# Shaping a minibinder for a PadR family regulator

The target is a PadR family transcriptional regulator from Eubacteriales, or possibly one domain of it.

Target sequence: MGNKSYFFSGITDILILAILCKHDSYVYEIVKFIKENSNGCLSISQNTVYAVTYKLVNEGKISEYSKLVGKKRTRIYYHIEDDGKKYYKNLLDSFQDAYNGVESILKVLKKRDVNESTCL

Starting minibinder, 94 residues: DSEAEREYLKEFFKLLEEFVEEVKTTDDDEIDLLFEQYQYKYIRLLMRYLEELKKEEDDDDDDDDTFEDIFRKVDPDFNIFNKILEELAFIYRQ

The site on the target combines a helical face, including Asn47, Tyr50, Ala51 and Tyr54, with strands and a basic loop carrying Glu64, Val69, Lys71, Arg73 and Arg75. All structures and outcomes here come from computation, and none from experiment. Each mutant edits the best binder so far, the incumbent, and is compared with it.

## The second helix and its neighboring loop

What does p.Tyr40Arg/p.Arg72Leu do? Binder Tyr40 hydrogen-bonds to target Glu64 and rests against it and Ile76, while binder Arg72 has no steady partner. Predicted affinity falls. Arg40 forms a salt bridge with Glu64 and touches target Tyr50 and Ile76, while Leu72 finds no lasting contact. The aromatic ring may fit better, though either edit could be responsible.

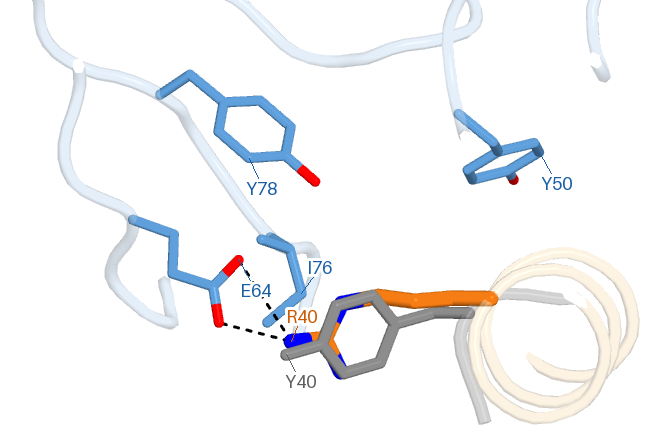
Binder p.Tyr40Arg, old side chain gray and new orange, with target Tyr50, Glu64 and Ile76 in blue. Dashes in these pictures mark polar contacts in a single prediction; only those that persist from model to model count as bonds in the text.

How does p.Met47Leu fare, where the methionine lies against target Ala51 and Tyr54? It is expected to be a weaker binder. Leu47 keeps only Tyr54, and binder Gln39 stops packing against target Tyr50. Methionine's longer, flexible chain probably spans this patch better.

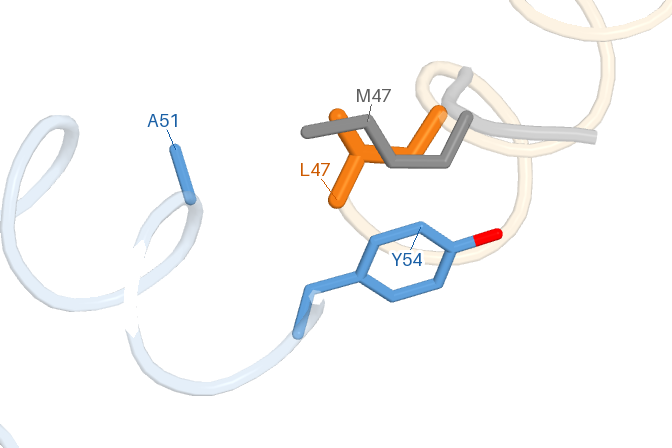
Binder p.Met47Leu beside target Ala51 and Tyr54.

What about p.Leu33Asp, replacing a leucine nestled among target Val69, Arg73 and Arg75? The mutant comes out behind in the prediction, with no reliable placement on the target. Despite the positive charges nearby, this spot seems to need nonpolar contact with the valine and the arginines' carbon stems.

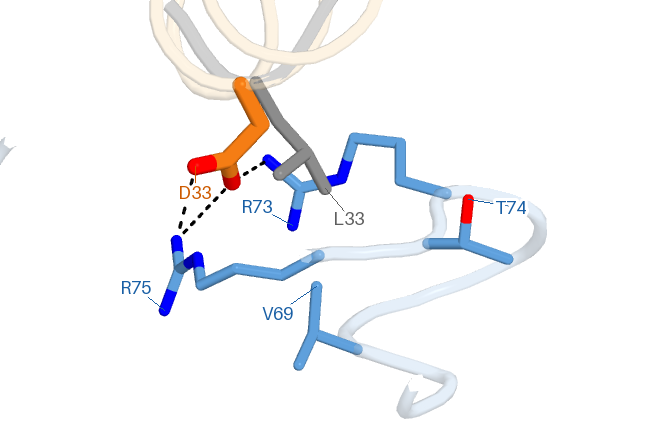
Binder p.Leu33Asp among target Val69, Arg73 and Arg75.

What follows from p.Glu22Ala/p.Glu30Leu? Both glutamates form salt bridges with target Arg73, and Glu30 also hydrogen-bonds to the backbone of target Lys71. Predicted affinity drops. Ala22 only grazes Arg73, and Leu30 brushes it and target Val69. Lost charge pairing is the likely cost, though the edits cannot be separated.

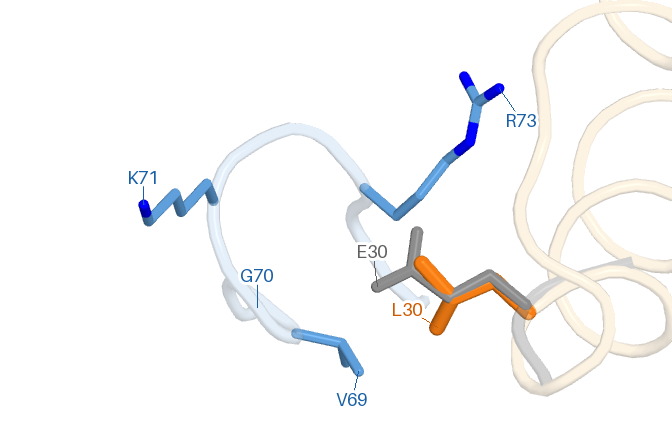
Binder p.Glu30Leu near target Val69, Lys71 and Arg73.

How does p.Glu30Ser/p.Leu33Asp compare, changing both that glutamate's link to the target loop and the leucine against target Val69? It comes out far behind in the prediction, and its position is uncertain. Since p.Leu33Asp alone costs less, serine apparently adds harm, perhaps by removing a salt bridge.

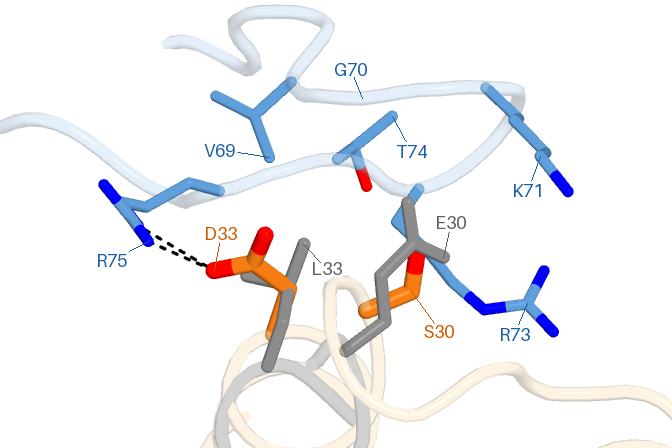
Binder p.Glu30Ser/p.Leu33Asp with target Val69, Lys71, Arg73 and Arg75.

What happens with p.Thr26Arg/p.Glu51Leu? Binder Thr26 hydrogen-bonds to target Arg73, and binder Glu51 to target Tyr54. Predicted affinity falls sharply, and no dependable complex emerges. Arginine may repel Arg73, and leucine's side chain cannot hydrogen-bond, so either could contribute.

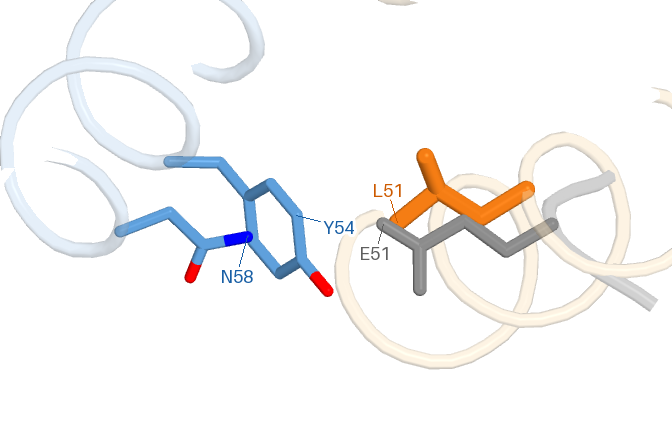
Binder p.Glu51Leu beside target Tyr54 and Asn58.

Where does p.Leu33Ser/p.Glu36Phe land? Both original residues meet target Arg75, Leu33 through packing and Glu36 through a salt bridge. This is expected to be a much weaker binder. Its contacts cannot be trusted, but removing a nonpolar partner and a countercharge together plausibly loosens the hold around Arg75.

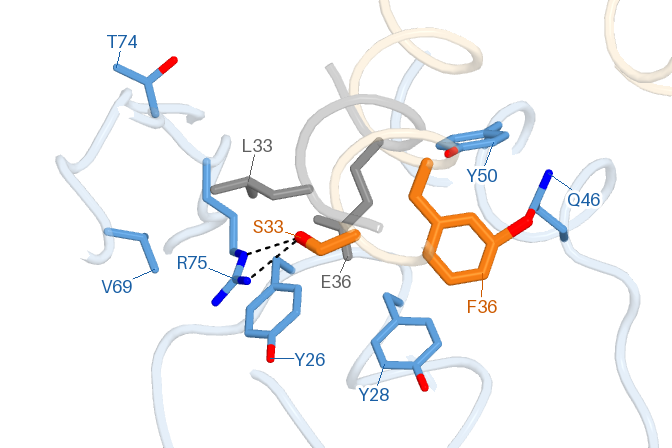
Binder p.Leu33Ser/p.Glu36Phe with target Tyr28, Tyr50, Val69 and Arg75.

What does p.Glu30Arg do, reversing the charge that meets target Lys71 and Arg73? Predicted affinity falls, and the binding arrangement is unresolved. Repulsion from the basic loop is a reasonable explanation.

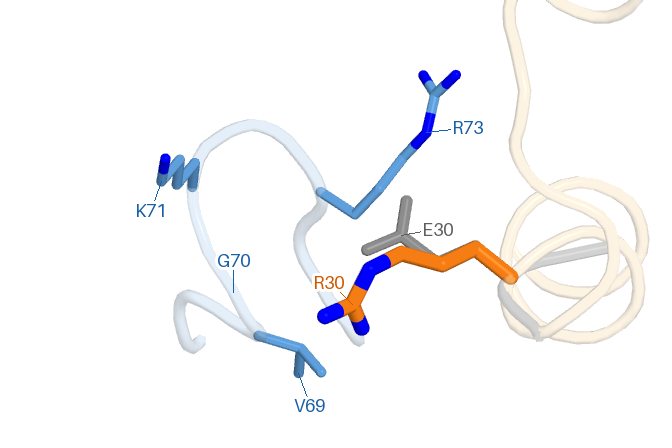
Binder p.Glu30Arg near target Lys71 and Arg73.

## Across the second and third helices

How does p.Arg48Lys/p.Glu68Gln fare? Binder Arg48 only skims target Tyr54, and binder Glu68 has no steady contact. The mutant comes out ahead in the prediction and becomes the incumbent, carrying both edits forward. Lys48 still skims Tyr54, while Gln68 rests against target Tyr6 and hydrogen-bonds to target Ser9. That added foothold may explain the gain, although neither edit is tested alone.

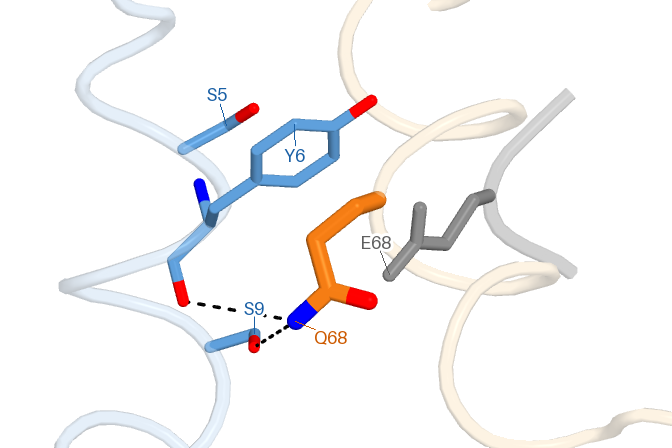
Binder p.Glu68Gln beside target Tyr6 and Ser9.

What about p.Glu36Arg/p.Lys48Phe? In the incumbent, Glu36 lies against target Tyr28 and pairs with target Arg75, while Lys48 lightly touches target Tyr54. Predicted affinity falls steeply, leaving no credible placement. An arginine facing Arg75 probably causes repulsion, but the bulky phenylalanine could also matter.

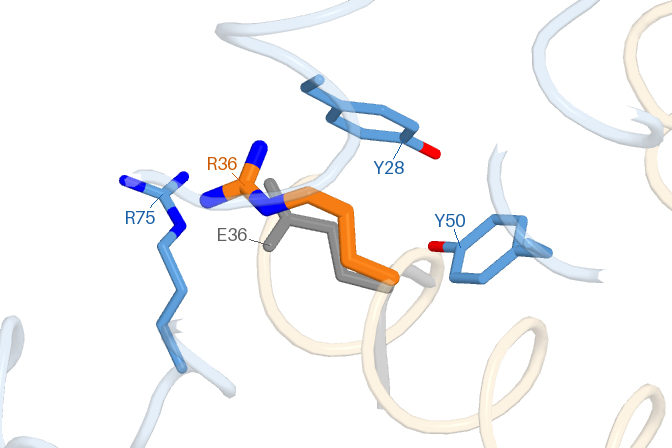
Binder p.Glu36Arg, overlaid on the earlier design's pose, with target Tyr28 and Arg75.

What comes of p.Met47Val/p.Phe78Gln? Binder Met47 covers target Ala51 and Tyr54, and binder Phe78 covers target Asn47 and Tyr50. A much weaker binder is expected, with no well-defined complex. Shortening one side chain and making the other polar likely strips packing from the target's helical face.

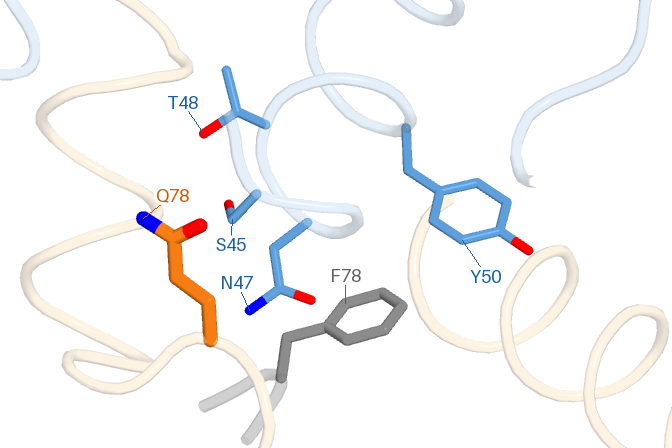
Binder p.Phe78Gln, overlaid on the earlier design's pose, with target Asn47 and Tyr50.

How does p.Leu33Asp/p.Tyr40Phe compare? The leucine sits among target Val69, Arg73 and Arg75, and the tyrosine touches target Ile76 and hydrogen-bonds to Glu64. The mutant finishes far behind in the prediction, its orientation unsettled. Asp33 was already unfavorable in the starting design, and losing the tyrosine hydroxyl may compound that.

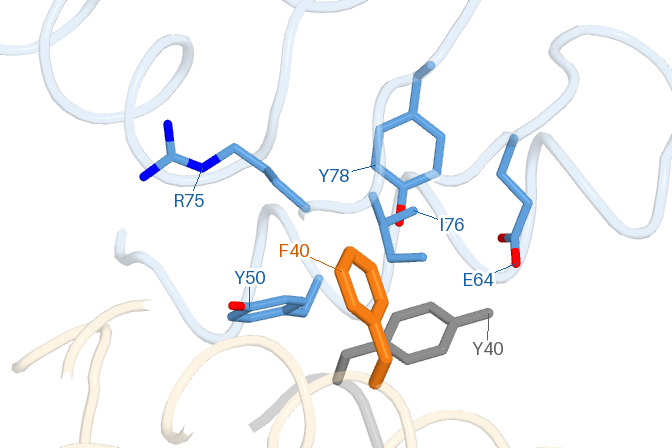
Binder p.Tyr40Phe, overlaid on the earlier design's pose, with target Glu64 and Ile76.

What does p.Leu34Tyr/p.Gln68Tyr do? Binder Leu34 leans on target Arg73, and binder Gln68 engages target Tyr6 and Ser9. Predicted affinity falls a long way. Tyr34 keeps Arg73, but Tyr68 switches to target Thr48 and Val52. Binder Phe78 gains target Gln46, while binder Gln37 loses its hydrogen bond to Arg73, and binder Phe67 and Phe71 lose target Lys55 and Thr48, respectively. The larger rings may disturb the overall fit.

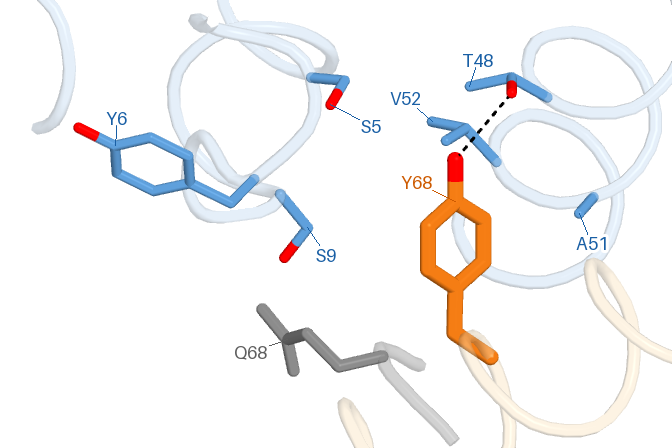
Binder p.Gln68Tyr with target Tyr6, Ser9, Thr48 and Val52.

## Facing target Arg73 and the helical surface

What happens with p.Gln37Glu, where the glutamine hydrogen-bonds to target Arg73 and the backbone of target Thr74? Predicted affinity rises, and the edit joins the incumbent. Glu37 trades those bonds for a salt bridge with Arg73. Binder Glu30 loses its own bridge to that arginine, and binder Phe71 loses target Thr48. Position 37 may simply be better placed to offer Arg73 a negative charge.

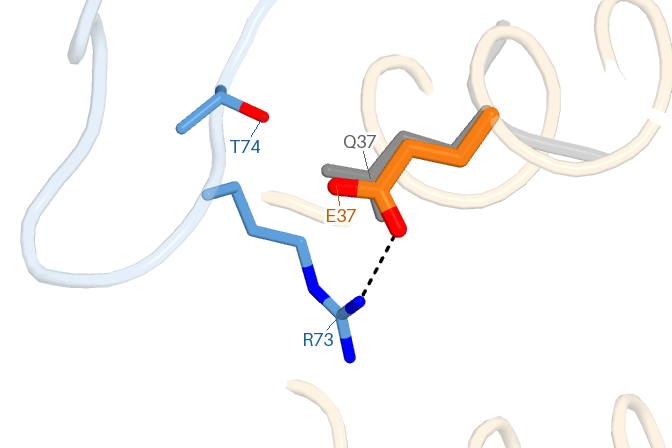
Binder p.Gln37Glu beside target Arg73 and Thr74.

Where does p.Phe71Leu/p.Asp75Ala land? Binder Phe71 lies against target Ala51 and Val52, and binder Asp75 hydrogen-bonds to target Asn47. This mutant is expected to be a stronger binder, so both edits are kept. Leu71 merely brushes target Thr48 and Ala51, and Ala75 grazes Asn47. Ala51 gains contact with binder Phe67 but loses binder Ile43, and binder Asn79 loses its hydrogen bond to Asn47. These contacts do not readily explain the gain.

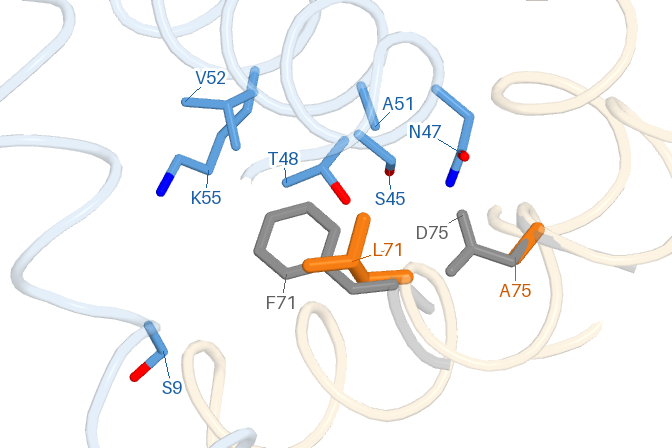
Binder p.Phe71Leu/p.Asp75Ala with target Asn47, Thr48, Ala51 and Val52.

What about p.Ile43Val, trimming a side chain that rests on target Tyr50? Predicted affinity is essentially unchanged, and the incumbent stays. Val43 still reaches Tyr50, binder Glu51 gains packing against target Tyr54, and binder Phe67 loses target Ala51. The extra carbon appears dispensable.

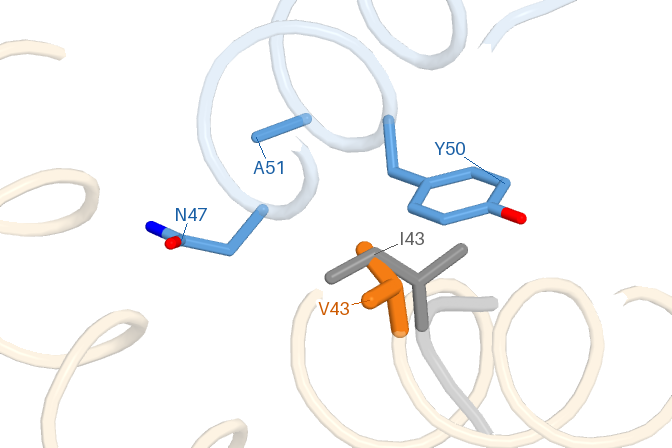
Binder p.Ile43Val near target Asn47, Tyr50 and Ala51.

## The whole interface

The best design carries p.Gln37Glu/p.Arg48Lys/p.Glu68Gln/p.Phe71Leu/p.Asp75Ala. It comes out far ahead of the start in the prediction, with a confidently modelled interface.

Final sequence: DSEAEREYLKEFFKLLEEFVEEVKTTDDDEIDLLFEEYQYKYIRLLMKYLEELKKEEDDDDDDDDTFQDILRKVAPDFNIFNKILEELAFIYRQ

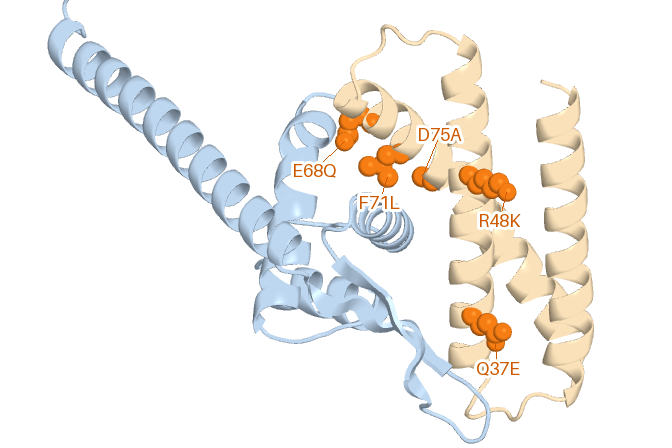
The final complex, target pale blue and binder pale orange, with side chains that differ from the start as orange spheres.

The predictions favor acidic binder residues around the target's basic patch: glutamates at 22, 30 and 37 near Arg73, and at 36 opposite Arg75. Among them, binder position 33 prefers a nonpolar leucine. Binder Tyr40 offers a ring and hydroxyl to target Glu64, although it was only changed alongside other residues.

Against the target's helical face, the predictions favor methionine at binder position 47 and accept isoleucine or valine at 43. Paired edits give less direct support for Thr26, Glu51, Phe78, Gln68 with Lys48, and the smaller Leu71 with Ala75. The choices to avoid are aspartate at 33, arginine facing the basic patch, shorter branched residues at 47, and tyrosines at 34 and 68 together.